# Side-chain replacements in a minibinder against CheY

The target was the chemotaxis protein CheY from Campylobacterales.

Target sequence: MSNIMLIEDDLEMQELLKDYLENYGFKVYAFADPKIALEELKKGEFVLVILDLMLPKIDGFEVCKMIRVFSTIAIIISSARGNLGDKVLAFEYGADDYLAKPYEPKELIIRINAVLRRIVKSEEDVKKRFIGEFCIDEEKLEITIDNHILELTKIEYEILLLMLNSKGKVISRGEIAAHIKADLKDRSIDMHISNLRNKIFDDPKDPKYIKSVWGIGYKFIG

Starting minibinder sequence: MREIIEAQLEIIRREARRLRKEYNALDDEPFSPAVRAEEERLEGELRRLSKAKWRLYRQLRELQ

The two are predicted to dock like this:
Amino acid sequence: MSNIMLIEDDLEMQELLKDYLENYGFKVYAFADPKIALEELKKGEFVLVILDLMLPKIDGFEVCKMIRVFSTIAIIISSARGNLGDKVLAFEYGADDYLAKPYEPKELIIRINAVLRRIVKSEEDVKKRFIGEFCIDEEKLEITIDNHILELTKIEYEILLLMLNSKGKVISRGEIAAHIKADLKDRSIDMHISNLRNKIFDDPKDPKYIKSVWGIGYKFIG
Amino acid sequence: MREIIEAQLEIIRREARRLRKEYNALDDEPFSPAVRAEEERLEGELRRLSKAKWRLYRQLRELQ
Repeated sequence: MSNIMLIEDDLEMQELLKDYLENYGFKVYAFADPKIALEELKKGEFVLVILDLMLPKIDGFEVCKMIRVFSTIAIIISSARGNLGDKVLAFEYGADDYLAKPYEPKELIIRINAVLRRIVKSEEDVKKRFIGEFCIDEEKLEITIDNHILELTKIEYEILLLMLNSKGKVISRGEIAAHIKADLKDRSIDMHISNLRNKIFDDPKDPKYIKSVWGIGYKFIG
Repeated sequence: MREIIEAQLEIIRREARRLRKEYNALDDEPFSPAVRAEEERLEGELRRLSKAKWRLYRQLRELQ
């Protein structure tokens, strides 16, 4: 069930919108006071904000800007205020869509779903990265090689991730230790590299992925 | 009863289109207190029509 925040000062309109949207499977949390809405937005798990520009004490464009200070949440502006200049400003201030009142109620549903569809696709693209034969899924804390999941310890995962993110750059043992916050006296960095090489089938004498750079550190070359 | 509500909705749609056109035309006027006042009047009317439309849609759903 997707949580929607509604910022609308007219209490009857709040109830009408809430009733309609909840019949479509959303859960609506309505606020007349944008200061309270912003505090709840920071605490809650919302997927989208529906924002009216015509609020009694504050310009709704200012509310949109305030949200963008701390959040990339989807914002649909819905207002009777809606000349071309206002629509341009809405998008410049970070709104994802604009819906001038009065509109057909079904159009609101269509716009909500379209915006949410874009966000889901964008998050999937950001969460999975491909670097050569490796795929990094940071949400699952998984790294695969040719779709085969590597069974890594936490330290091995952090080292491999650092090397993949630094492809082609030499990373010193000190930089690796600082990244994983390991005790530098333990000399465990070389042991973790050796274990990692075994798990990715890399031969230290003829490396395909991790090259030792004598006197300096390691370099990802895959 | 359904037919009466649907006729009322069509009246609202027609009036809203006319008011929105008047509202958008004010973009071509030089800014003045009179233009701002007319913008605010038209915004109020569009909000009234919006709420009336939502009430009518609730009534339609309650009939079924």

All structures and binding effects described here were computed, not measured.

## Tyr57 to Leu and Arg58 to His

On the binder's second helix, Tyr57 hydrogen-bonded to target Glu104 and rested on Pro105, while Arg58 lay against target Leu16 and paired with Asp19. Replacing both sent computed binding sharply down, and the starting design remained the parent sequence. The candidate could not be placed reliably, so loss of those polar links was only a possible cause.

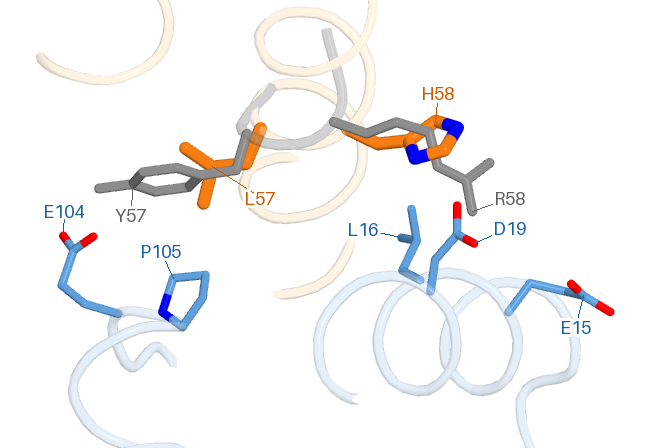
Binder Tyr57 to Leu and Arg58 to His, with old side chains gray, new ones orange, and target residues including Asp19, Glu104 and Pro105 blue. Only one of the repeated predictions is pictured each time, with dashes for its possible hydrogen bonds; the text follows the consensus of the predictions, so the two can differ.

## Asp27 to Asn and Glu43 to Val

Binder Asp27, on the first helix, hydrogen-bonded to target Asn83, and Glu43, on the second, touched target Met54 and Arg81. This pair of replacements was predicted to be deleterious and was dropped. No dependable model of the complex emerged to explain why.

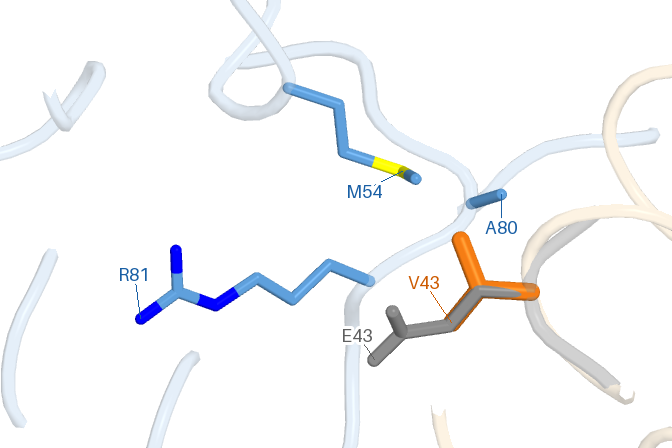
Binder Glu43 to Val, overlaid on the parent's pose, near target Met54, Ala80 and Arg81.

## Arg20 to Val and Lys53 to Trp

Arg20 reached from the binder's first helix to hydrogen-bond with the target backbone at Ala80 and Lys101, while binder Lys53 formed a salt bridge with target Glu104. The candidate was far inferior by the score and was discarded. Its binding mode was uncertain, though neither new side chain could have reproduced those interactions.

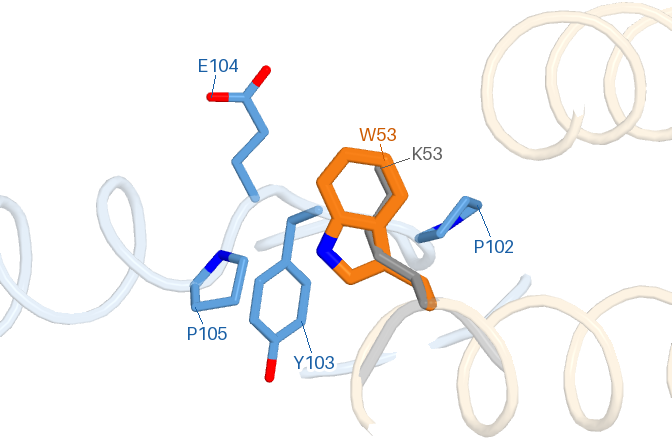
Binder Lys53 to Trp beside target Pro102 through Pro105.

## Arg13 to Asn and Glu43 to Phe

Binder Arg13, on the first helix, also paired with target Glu104, and binder Glu43 sat against target Met54 and Arg81. These replacements were expected to reduce affinity greatly, so the parent sequence stood. Losing the salt bridge or adding a bulky ring might have mattered, but there was no trustworthy geometry to inspect.

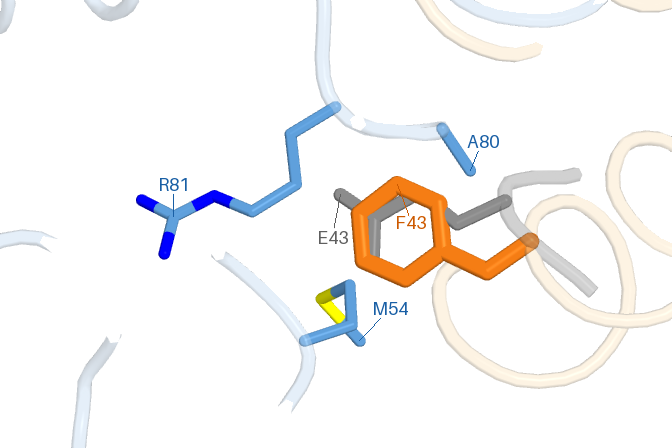
Binder Glu43 to Phe with target Met54, Ala80 and Arg81.

## Glu43 to Gln and Arg47 to Gln

One turn beyond Glu43 and its contacts with target Met54 and Arg81, binder Arg47 bridged to target Glu8 and Asp9 but also approached the positive Lys101. With glutamine at both positions, computed binding went up, and this became the parent sequence.

Gln43 kept its neighbours, and Gln47 stayed against target Met54 and Ala80 without the salt bridges. Relief of repulsion from Lys101 may have outweighed their loss, although neither replacement was tested alone.

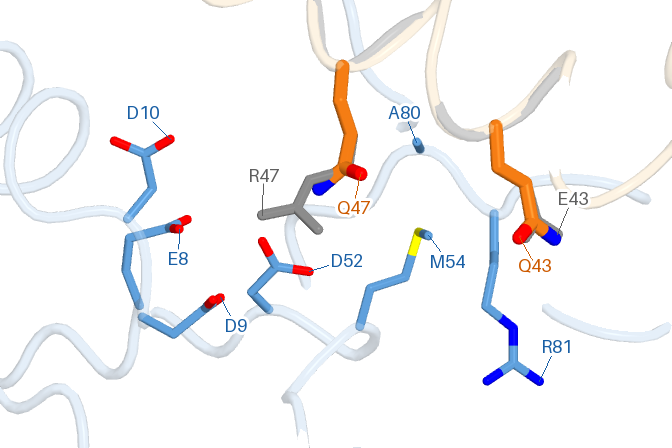
Binder Glu43 to Gln and Arg47 to Gln among target Glu8, Asp9, Met54, Ala80 and Arg81.

## Asp27 to Tyr and Leu46 to Gln

Binder Asp27 held target Asn83, and Leu46, on the binder's second helix, leaned on target Pro102. The combination was predicted to be strongly deleterious and was not kept. Tyr27 hydrogen-bonded to target Asn83 and Asp86, but Gln46 left Pro102 for Ala80, and binder Arg20 lost its bond to that alanine. Giving up a hydrophobic contact with the proline was a plausible cost.

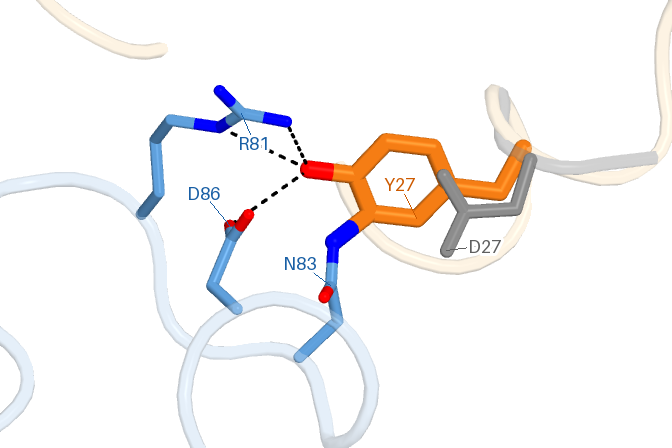
Binder Asp27 to Tyr near target Arg81, Asn83 and Asp86.

## Arg20 to Trp and Asp27 to Glu

Binder Arg20 bonded to the target backbone at Ala80 and Lys101, and binder Asp27 to target Asn83. Computed binding hardly moved, leaving the parent sequence in place. Trp20 lay against Lys101 and preserved that backbone bond, while Glu27 bonded to the backbone of target Leu84 instead of Asn83. The exchanges apparently balanced.

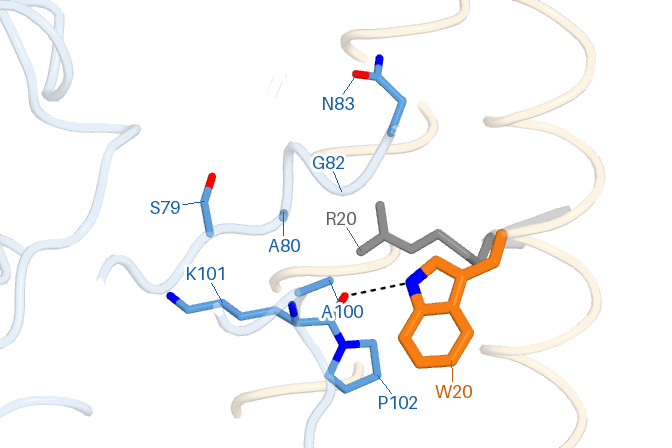
Binder Arg20 to Trp beside target Ala80, Gly82, Ala100 and Lys101.

## Lys53 to Leu

Lys53, on the binder's second helix, lay along target Glu104 and paired with its charge. Leucine was expected to enhance affinity and was carried forward. It only grazed target Pro102 through Pro105, so the contacts did not explain the gain. Perhaps leucine favoured the helix, and the salt bridge was dispensable with binder Arg13 and Tyr57 already engaging Glu104.

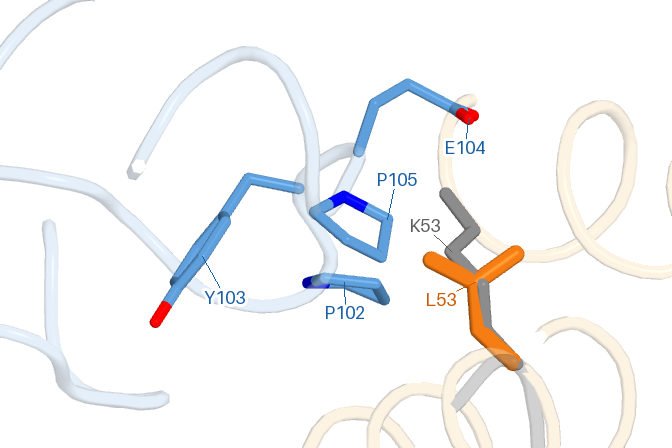
Binder Lys53 to Leu facing target Pro102 through Pro105.

## Asp27 to Tyr

Binder Asp27, still hydrogen-bonded to target Asn83, was now replaced alone. The change was predicted to be neutral and was not adopted. Tyr27 rested on target Asn83 and Gly85 without that bond, and binder Tyr23 gained one to target Asp86. This tolerance pointed to Leu46 to Gln as the earlier liability, albeit in a different parent sequence.

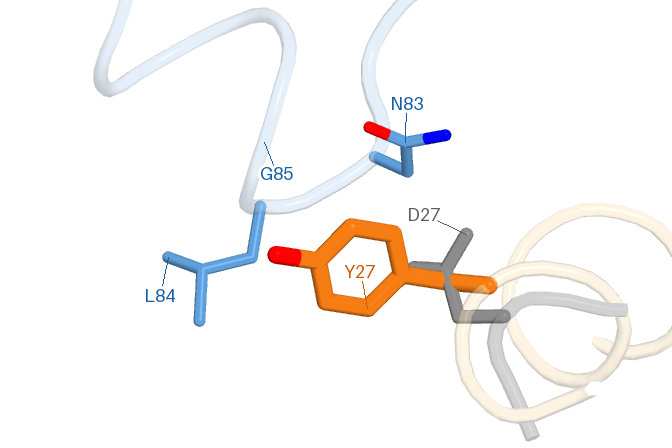
Binder Asp27 to Tyr with target Asn83, Leu84 and Gly85.

## Arg13 to Met and Tyr57 to Thr

Both binder residues engaged target Glu104, Arg13 by a salt bridge and Tyr57 by a hydrogen bond. The candidate was inferior by the score and was set aside. Met13 made only glancing contact, and Thr57 touched target Tyr20 and Pro105. Leaving Glu104 without either polar partner probably hurt.

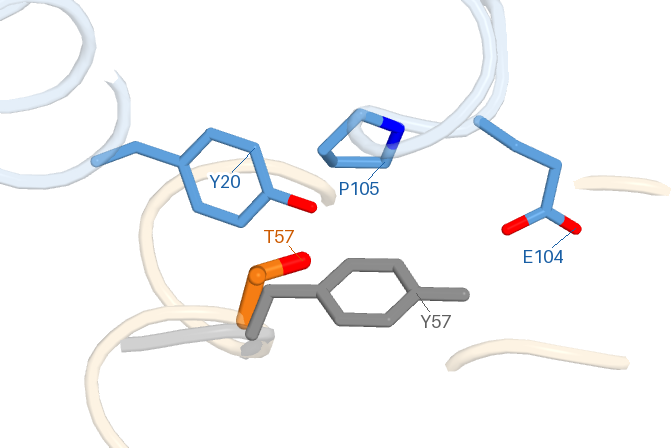
Binder Tyr57 to Thr near target Tyr20, Glu104 and Pro105.

## Arg20 to Trp and Tyr57 to His

Binder Arg20 supplied bonds to the target backbone at Ala80 and Lys101, and binder Tyr57 one to target Glu104. Expected affinity was about unchanged, and the parent sequence stayed. Trp20 again bonded to Lys101, and His57 retained both the Glu104 bond and contact with target Pro105. Each ring seemed able to do much of its predecessor's job.

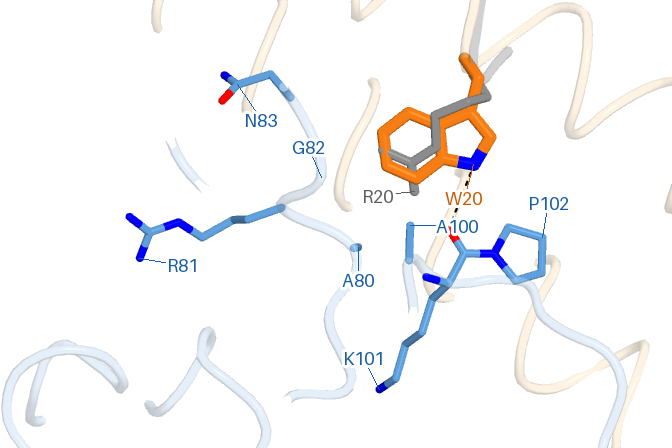
Binder Arg20 to Trp among target Gly82, Ala100 and Lys101.

## Arg61 to Asn

Near the binder's C terminus, Arg61 formed a salt bridge with target Asp19. Asparagine left computed binding essentially level and was not retained. Asn61 merely brushed target Tyr20, suggesting that this peripheral charge pair contributed little.

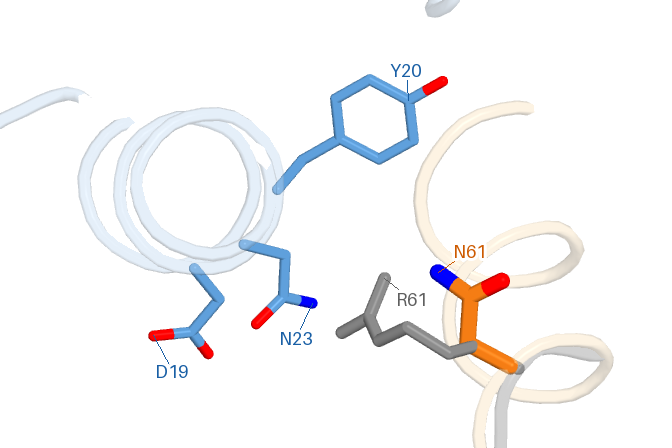
Binder Arg61 to Asn beside target Asp19, Tyr20 and Asn23.

## Ala16 to Gly and Trp54 to Phe

Ala16, on the binder's first helix, touched target Pro102. Trp54, on the second, occupied a hydrophobic patch formed by target Met13, Leu16, Leu17, Tyr20, Tyr103, Pro105 and Leu108. Together the replacements were predicted to be beneficial, and both entered the parent sequence.

Phe54 kept those neighbours except Leu108, while Gly16 scarcely reached Pro102. Binder Gln47 gained a hydrogen bond to target Asp10, and binder Leu49 met target Pro102, though some other contacts lapsed. Smaller residues may have let the helices settle differently, but neither could be credited alone.

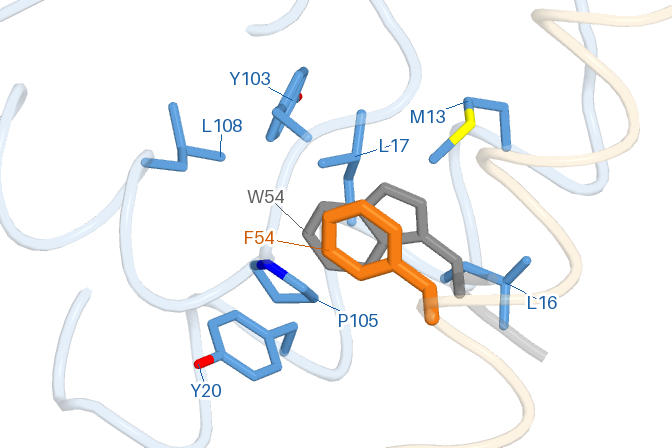
Binder Trp54 to Phe among target Met13, Leu16, Leu17, Tyr20, Tyr103, Pro105 and Leu108.

## Leu46 to Lys

Binder Leu46 made a nonpolar contact with target Pro102. With lysine there, computed binding went down, so leucine stayed. Lys46 still touched the proline and bonded to the backbone of target Ala80, but binder Arg20 lost its backbone bonds. As with glutamine, a polar side chain here appeared to disturb Arg20 while suiting the proline less well.

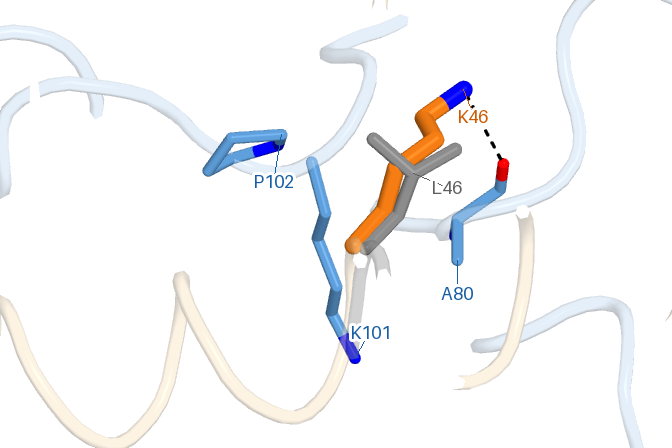
Binder Leu46 to Lys with target Ala80, Lys101 and Pro102.

## Gly16 to Lys and Tyr57 to Gln

Binder Gly16 lay just within reach of target Pro102, and binder Tyr57 engaged target Glu104 and Pro105. The pair was expected to reduce affinity and was dropped. Lys16 added a bond to the Pro102 backbone, but Gln57 kept only Pro105, and binder Arg20 released target Ala80. Loss of the Glu104 bond was again a reasonable suspect, as was crowding at position 16.

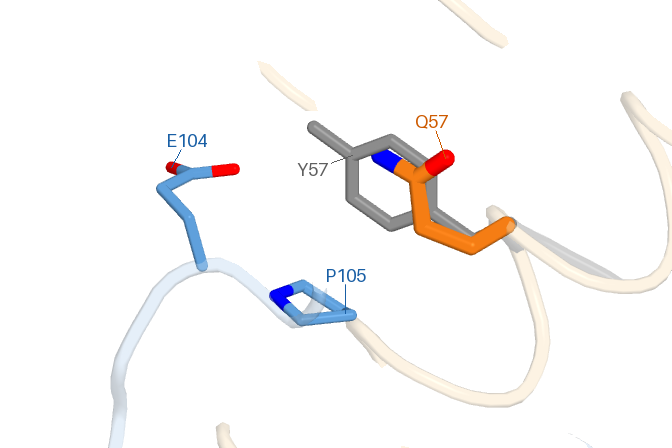
Binder Tyr57 to Gln near target Glu104 and Pro105.

## Glu15 to Gln and Asp27 to Tyr

On the binder's first helix, Glu15 had no consistent target partner, while Asp27 bonded to target Asn83. The candidate was comparable by the score and did not displace the parent sequence. Gln15 remained unengaged, and Tyr27 spread over target Asn83, Leu84 and Gly85, perhaps offsetting the lost hydrogen bond.

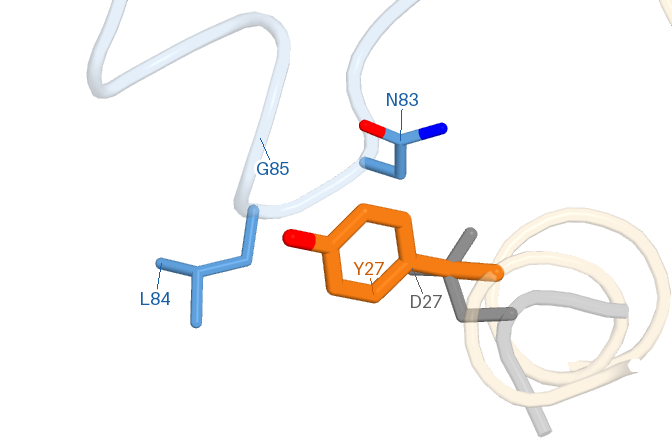
Binder Asp27 to Tyr alongside target Asn83, Leu84 and Gly85.

## Arg20 to Phe and Ser50 to Asp

Binder Arg20 bonded to the target backbone at Ala80 and Lys101, and Ser50, on the binder's second helix, nestled against target Lys101 and Pro102. Computed binding fell steeply, and neither replacement was kept.

Phe20 touched target Gly82 and Ala100 but, unlike tryptophan, had no side-chain donor for the backbone. Asp50 bonded to the backbone of target Tyr103, while binder Gln47 lost its bonds to target Asp10 and Lys101. The missing donor, a confined carboxylate, or both could have been responsible.

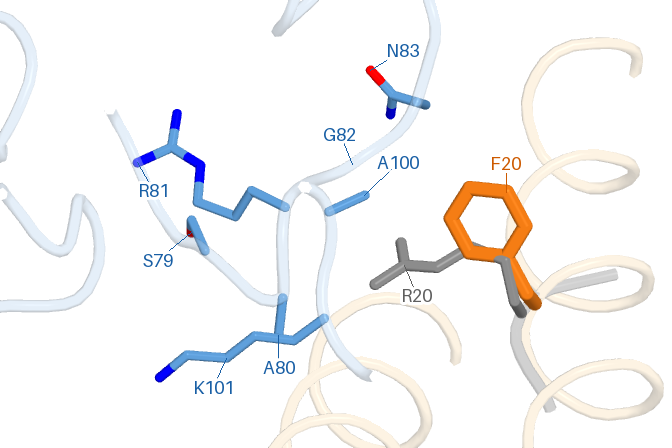
Binder Arg20 to Phe among target Ala80, Gly82, Ala100 and Lys101.

## The final design and what the predictions favoured

The best design carried Ala16 to Gly, Glu43 to Gln, Arg47 to Gln, Lys53 to Leu and Trp54 to Phe, and was far superior to the start by the score.

Final sequence: MREIIEAQLEIIRREGRRLRKEYNALDDEPFSPAVRAEEERLQGELQRLSKALFRLYRQLRELQ

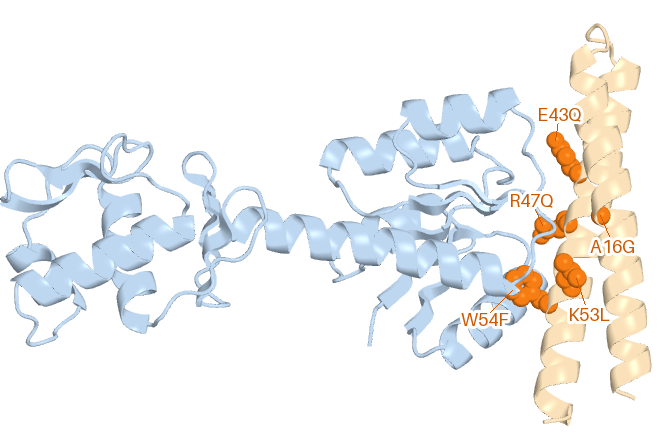
The final complex, with the target pale blue, the binder pale orange and side chains that differ from the start as orange spheres.

The predictions favoured an aromatic residue at binder position 54, in the hydrophobic patch around target Met13, Leu17 and Tyr103, with phenylalanine preferred when accompanied by Gly16. Near target Lys101 and Pro102, they favoured a nonpolar Leu46, a small uncharged Ser50, and a hydrogen-bond donor, arginine or tryptophan, at binder position 20. Neutral glutamines at 43 and 47 and leucine at 53 did better than the original charges.

Target Glu104 appeared best served by binder Arg13 and a hydrogen-bonding ring, tyrosine or histidine, at 57, although that evidence came from paired replacements. Binder Lys51, Arg55 and Arg58 complemented target Asp10, Glu12 and Glu15, but were never tested individually. Binder positions 15, 27 and 61 seemed more permissive.

The predictions argued against polar side chains at 46 and, less certainly, against aspartate at 50, a residue without a donor at 20, or stripping target Glu104 of its remaining partners. Extra hydrogen bonds and salt bridges were no guarantee of better computed binding, especially when they disturbed a neighbour's contacts.